The starting design is a 125-residue nanobody that sits against a DUF192 domain-containing protein from Frankiaceae (possibly a single domain of it), mainly through its CDR2 and CDR3 loops. All structures and binding effects described here come from a predictive model, not from experiments.

Target: MRPFAGRPAGVLVAAAAFVAACSEAGGVGGDEGRGAGSTVTVRVRGLTIDAEVADSDAERRRGLMFRTDLPPGHGMIFDFGGETTSGFYMFQTLLPLSIMFVRDGRVVGVREMTPCSGDDPSFCPVYYSDGVYTHAVEAPAYTFAEVTIGDPVAIGSD

Starting nanobody: QVQLQESGGGLVQPGGSLRLSCAASGFTFSKYIMSWVRQAPGEGREWVSYIFGRVPTAYYADSVKGRFTIARDNVKNTLYLLMDSLKSDDTAVYYCARVAPNGRYVGSVGALDVWGQGTQVTVSS

Computed backbone of the complex, before any changes:
Amino acid sequence: MRPFAGRPAGVLVAAAAFVAACSEAGGVGGDEGRGAGSTVTVRVRGLTIDAEVADSDAERRRGLMFRTDLPPGHGMIFDFGGETTSGFYMFQTLLPLSIMFVRDGRVVGVREMTPCSGDDPSFCPVYYSDGVYTHAVEAPAYTFAEVTIGDPVAIGSD
Amino acid sequence: QVQLQESGGGLVQPGGSLRLSCAASGFTFSKYIMSWVRQAPGEGREWVSYIFGRVPTAYYADSVKGRFTIARDNVKNTLYLLMDSLKSDDTAVYYCARVAPNGRYVGSVGALDVWGQGTQVTVSS
């Protein structure tokens, strides 16, 4: 389970090509946080999401930008390492996304976000949680459509 | 060559007002979301405000809403922070910062890629 961070080096499957590019030097070391290629399981309201971890400034800034495909049951979890009120925007994010904001193992906000095209973020809407949060989870559009504030969220294998 | 230079800090009494300026150079200022951040003595950095470029919509941390105003002049490439009703809790070094281009979020320190040197604001009776 923990090996997601260190073991992407060991997971040599079809992702091996990606893992080899990411893990050539035992590569999860040296980055702030867990490093590229880590995943965790997020469970909420009967949904199971395999989420790539973004827990460094660089990973969180990039997010799912430029992705053209995100399969059902897959997503990204943004770990801010503490409480935040940051707003998300969809500048150069090509896929419509559902986002769920989490604090203390509970949902504190859900939004549906649409791509924002162009070369100027000034016209892109900002999507905010309803409250302070520590994690945000992005998944394909409408993944969290039936999720409501207060729903329990499990991050990682319990 | 990207540079941000703050000015306008100083000592002010509680209830007073102060205007900070930040001169920007080395990039197309009007294209970037700009931000103010502060760091009180012995504390971590706290995001204060950000403002969008061409349509300069502004956003504020709860701790300063109604008291602080962020503004920008895209002709002079200058960012401002007007601080009213200052309290001792506002004592900090104030930094001008640029939101990283092509980022996914705003309103936190981790979103910022270029920082000024800071200007000291001290609110003391």

Numbering is sequential along each chain, not by an antibody scheme. In CDR3, Arg104 forms a salt bridge with target Glu138, Tyr105 lies against target Phe80 and Phe88, and the backbone hydrogen-bonds to target Arg61, Gly87 and Tyr89. CDR2 covers the target stretch from Asp120 to Tyr128, and CDR1 contributes Ile33. Each step edits the working design, the best one so far.

Step 1 changes Val99 to Met and Gly107 to Leu, and is predicted to be strongly deleterious. Originally Val99 only grazes target Tyr89, and Gly107 target Ser86; afterward the nanobody cannot be placed reliably. Such light contacts do not explain the loss, although larger side chains may distort CDR3. The starting design is kept.

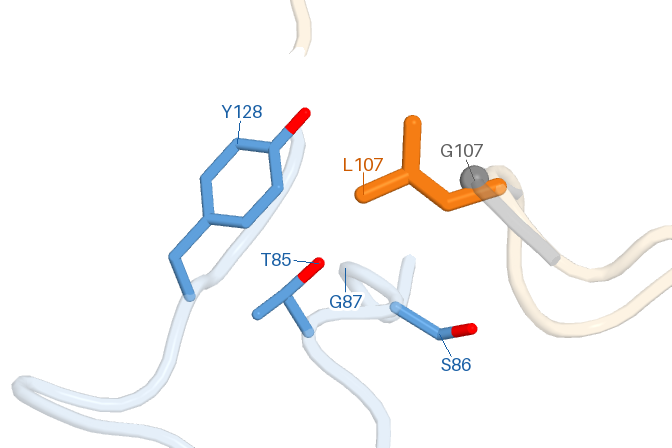
Gly107 to Leu near target Ser86, Gly87 and Tyr128, with the old residue gray, the new one orange and target residues blue. Throughout, dashed lines are the polar contacts of just the one model drawn; the discussion ignores those that don't recur across predictions.

In step 2, Tyr105 to Trp with Ser108 to His comes out far behind in the prediction. Tyr105 hydrogen-bonds to target Arg60 and nestles among Arg60, Phe80, Ser86 and Phe88, while binder Ser108 hydrogen-bonds to target Ser86. The variant has no dependable pose and is dropped. Both replacements are bulkier, so crowding is plausible, but either could be responsible.

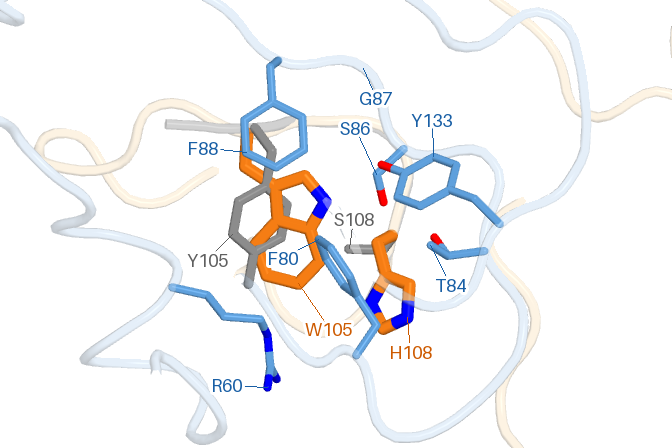
Tyr105 to Trp and Ser108 to His, overlaid on the earlier pose, with target Arg60, Phe80, Ser86 and Phe88.

Step 3, Phe52 to Gly and Arg54 to Gly, is predicted to diminish binding. It removes a ring that rests on target Pro121, Ser122 and Val126, and a charge that pairs with target Asp120. The binding mode becomes uncertain, perhaps because glycine both empties this patch and loosens CDR2. Neither edit is retained.

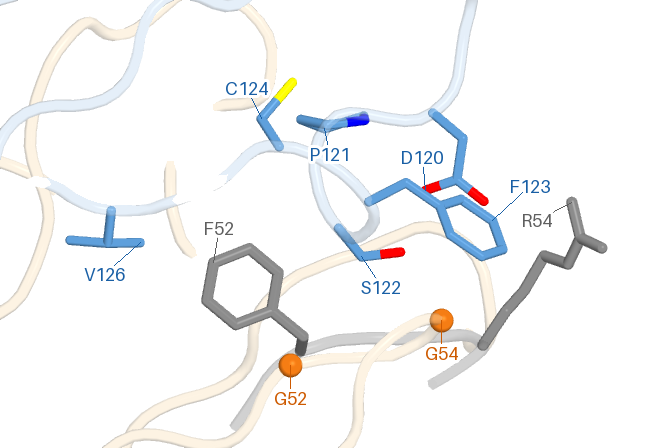
Phe52 to Gly and Arg54 to Gly beside target Asp120, Pro121, Ser122 and Val126.

With Phe52 to Leu and Arg104 to Gln in step 4, predicted affinity is much lower. Besides its salt bridge, Arg104 lies along target Arg61, Met65 and Thr93 and hydrogen-bonds to Thr93 and the Tyr89 backbone. Glutamine, shorter and uncharged, probably cannot reproduce this network, though the loss of the Phe52 ring may also count. No convincing complex emerges, and the working design stands.

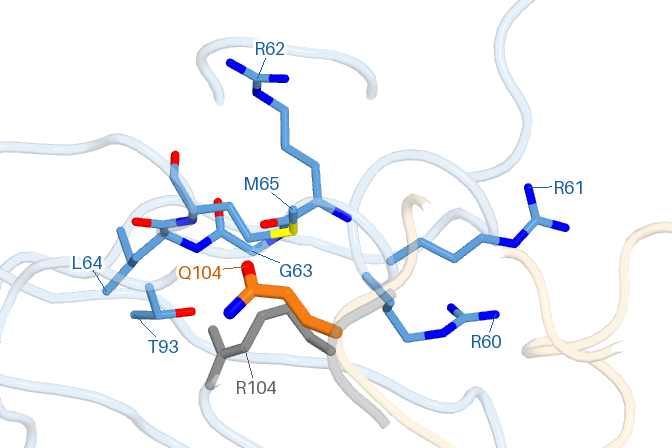
Arg104 to Gln, overlaid on the earlier pose, near target Arg61, Met65 and Thr93.

Step 5 pairs Ile33 to Trp with Arg104 to Asp and is predicted to be very harmful. Ile33 normally touches target Tyr89 and Pro121, where tryptophan may not fit, and aspartate would bring a negative charge to a site containing target Glu138. Both explanations are inferences, since the discarded variant has no reliable placement.

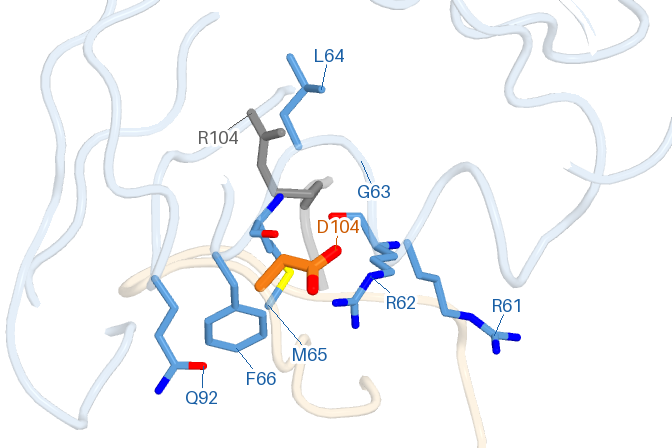
Arg104 to Asp, superimposed on the earlier pose, with target Arg61, Met65, Phe66 and Gln92.

Step 6, Phe52 to Lys with Val109 to Leu, comes out behind in the prediction and is set aside. Its pose is unresolved. Val109 has no consistent target contact to lose, whereas a flexible, charged lysine seems a poor substitute for a ring lying on target Pro121 and Val126. An effect of Leu109 on loop shape remains possible.

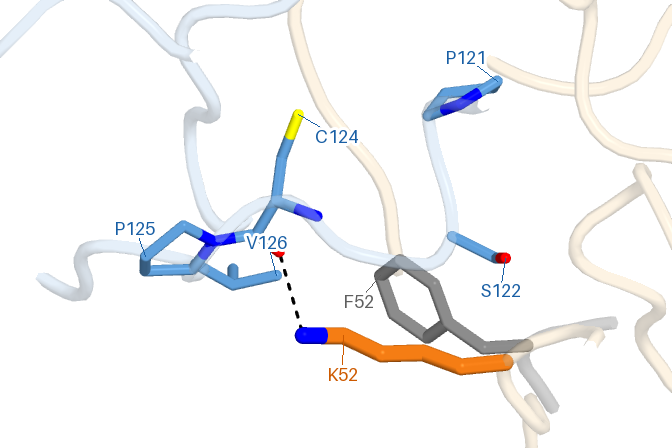
Phe52 to Lys facing target Pro121, Ser122 and Val126.

In step 7, Arg104 to Leu and Gly107 to Thr are predicted to diminish binding sharply. Leucine can mimic arginine's hydrocarbon stem, but its side chain offers nothing polar to target Thr93 or Glu138. Threonine adds a branch where glycine just brushes target Ser86. Either could explain why the model finds no trustworthy arrangement, and both are dropped.

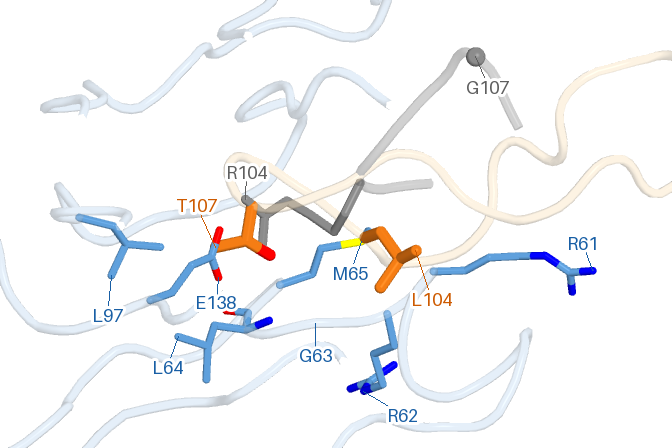
Arg104 to Leu and Gly107 to Thr, overlaid on the earlier pose, with target Arg61, Met65, Leu97 and Glu138.

Step 8, Val55 to Ile and Tyr59 to Phe, is predicted to be roughly neutral. Isoleucine meets target Phe123 as valine does. Phe59 only skims target Tyr128, on which Tyr59 rests more fully, and binder Arg104 loses its packing against target Arg61. These CDR2 positions seem to tolerate conservative changes, but without a gain the working design stays as it is.

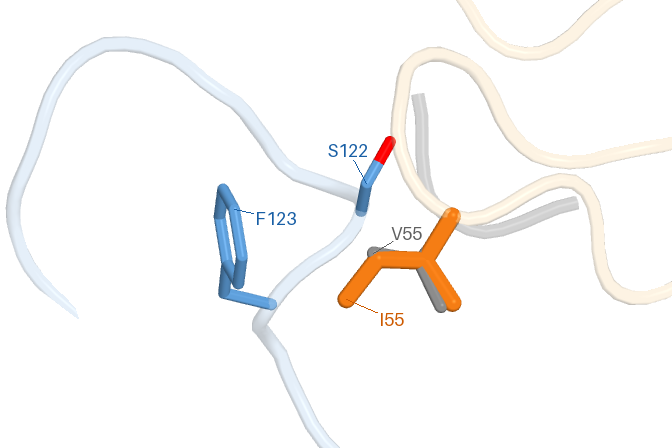
Val55 to Ile next to target Ser122 and Phe123.

Step 9 combines Arg104 to Leu with Tyr105 to Gln, and predicted affinity is far lower. The charge that pairs with target Glu138 disappears, along with the ring that meets target Arg60, Phe80 and Phe88. The variant cannot be positioned with confidence and is rejected. Plausibly it has lost neighboring anchors, though their shares cannot be separated.

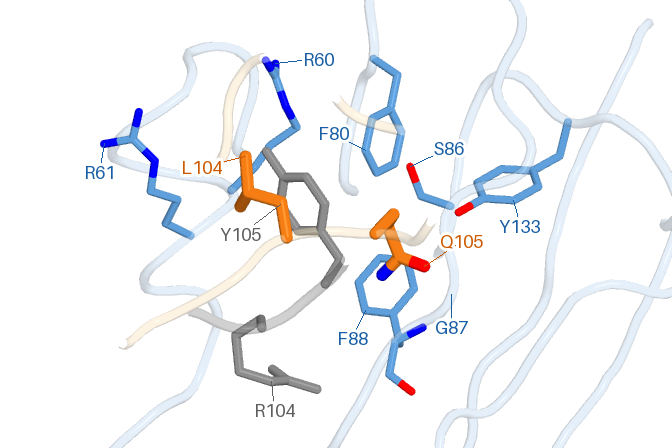
Arg104 to Leu and Tyr105 to Gln, superimposed on the earlier pose, among target Arg60, Arg61, Phe80 and Phe88.

Step 10, Val99 to Ile with Gly103 to Trp, is predicted to be deleterious. Both original residues meet target Tyr89, Val99 faintly and Gly103 through a backbone hydrogen bond. A large indole may crowd the loop out of that bond, but there is no reliable pose to confirm this or to clear Ile99. The edits are not kept.

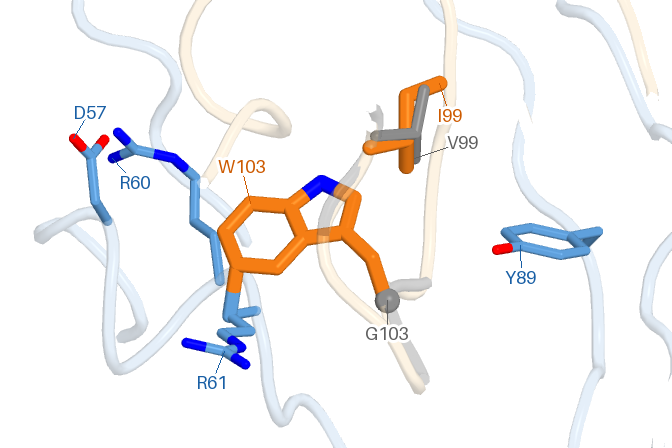
Gly103 to Trp and Val99 to Ile near target Asp57, Arg60, Arg61 and Tyr89.

Step 11, Asn102 to Tyr with Ser108 to Asp, is predicted to boost binding. Asn102 touches only target Met65, while tyrosine extends to Phe66, Phe91 and Gln92 as well, a largely hydrophobic patch that suits an aromatic ring. Binder position 108 trades its hydrogen bond to target Ser86 for one to Thr84 and leans on target Phe80. The broader packing is an attractive explanation, but neither edit is tested alone. Both enter the working design.

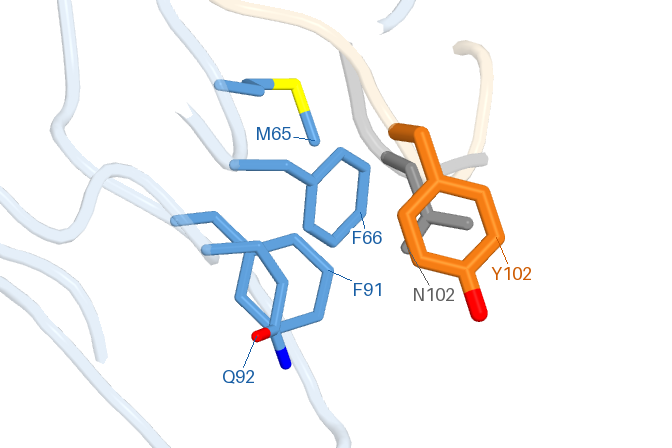
Asn102 to Tyr with target Met65, Phe66, Phe91 and Gln92.

In step 12, Tyr59 to Trp and Val106 to Gln come out far behind the new working design in the prediction. Val106 pairs its backbone with target Gly87 and sets its side chain against target Tyr89 and Val126. A longer, polar glutamine may suit that spot poorly, and tryptophan may be too large beside target Tyr128. The variant lacks a credible pose and is discarded.

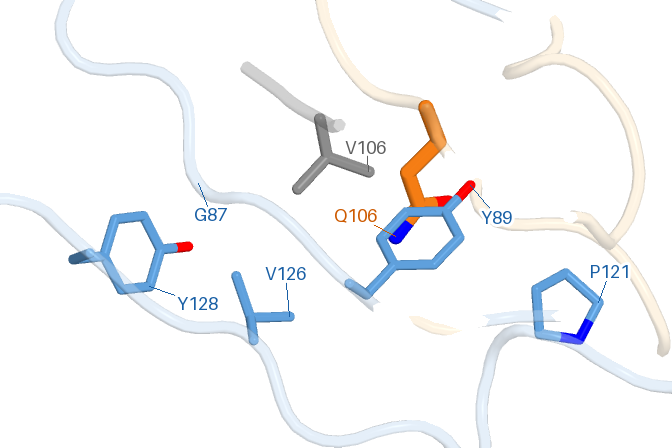
Val106 to Gln, overlaid on the earlier pose, near target Gly87, Tyr89 and Val126.

Step 13, Val106 to Asn and Asp108 to Asn, is predicted to be strongly harmful. Again a polar amide replaces the valine, and again the placement is uncertain, which suggests that position 106 needs a nonpolar side chain. Removing the charge from Asp108, which contacts target Thr84 and Phe80, could contribute too. The working design is unchanged.

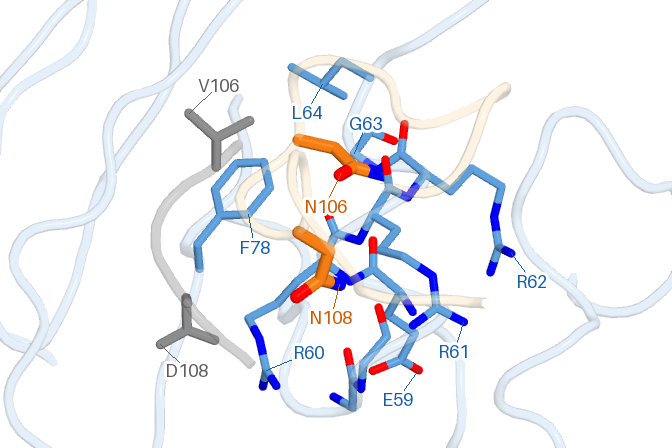
Val106 to Asn and Asp108 to Asn, superimposed on the earlier pose, with target Asp57, Arg60, Arg61 and Phe78.

With Gly53 to Ile and Arg54 to Lys in step 14, predicted affinity is lower. Position 53 gives up a backbone hydrogen bond to target Ser122 for simple packing, while Lys54 touches target Phe123, as Arg54 does in the working design. The nanobody shifts, and a salt bridge between binder Lys31 and target Asp119 is lost. Branched isoleucine may disfavor a loop shape that glycine allows. Neither edit goes forward.

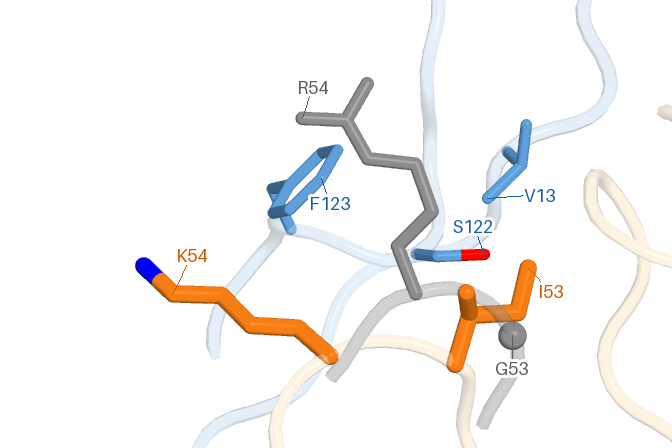
Gly53 to Ile and Arg54 to Lys, with the old binder laid onto the new pose, near target Val13, Ser122 and Phe123.

Step 15, Pro56 to Glu and Gly103 to Thr, is predicted to be beneficial. Thr103 keeps the backbone hydrogen bond to target Tyr89 and adds packing against target Arg61. Read alongside step 10, this suggests room for a small side chain but perhaps not an indole. Position 56 has no persistent target contact before or after, so contacts cannot explain any part it plays. Both edits are adopted.

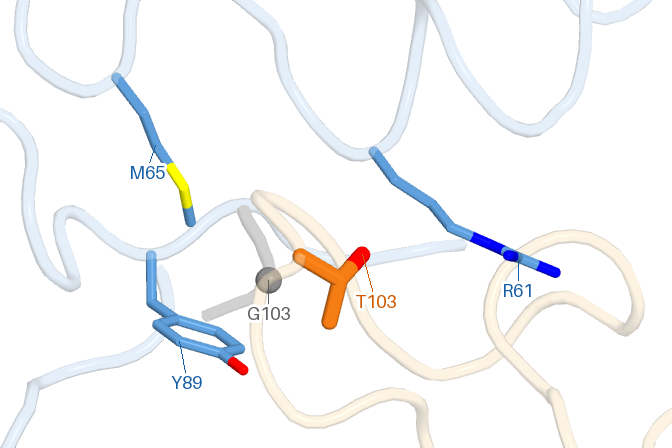
Gly103 to Thr beside target Arg61, Met65 and Tyr89.

The best design overall therefore carries Pro56 to Glu, Asn102 to Tyr, Gly103 to Thr and Ser108 to Asp. It comes out far ahead of the start in the prediction, and its interface is modelled with moderate confidence.

Final nanobody: QVQLQESGGGLVQPGGSLRLSCAASGFTFSKYIMSWVRQAPGEGREWVSYIFGRVETAYYADSVKGRFTIARDNVKNTLYLLMDSLKSDDTAVYYCARVAPYTRYVGDVGALDVWGQGTQVTVSS

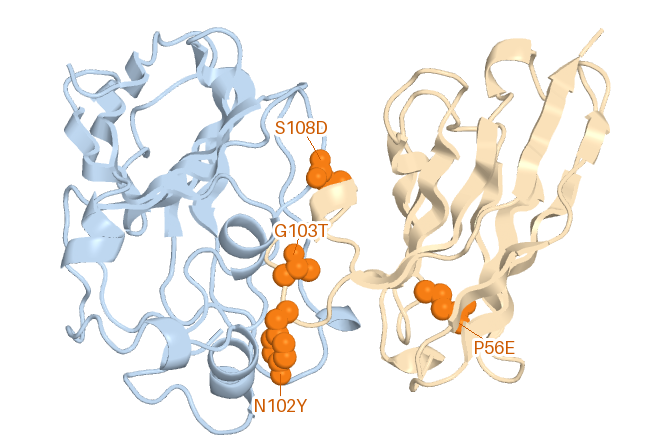
The whole final complex, with the target pale blue, the binder pale orange and side chains that differ from the start as orange spheres.

Because every step pairs its edits, preferences at single positions remain inferences. The predictions favor a CDR3 that hydrogen-bonds to the target backbone while presenting arginine at 104 toward target Glu138, tyrosine at 105 against target Phe80 and Phe88, and a compact nonpolar valine at 106. Around this core, they favor an aromatic ring at binder position 102 together with aspartate at 108, and a small threonine at 103 together with glutamate at 56. In CDR2 they favor keeping Phe52, Gly53 and Arg54, and tolerate similar hydrophobic residues at 55 and 59. They disfavor designs that remove the positive charge at 104 or the ring at 52, put polar amides at 105 or 106, add bulk at glycines 53 and 107, or introduce tryptophan at 33, 59, 103 or 105.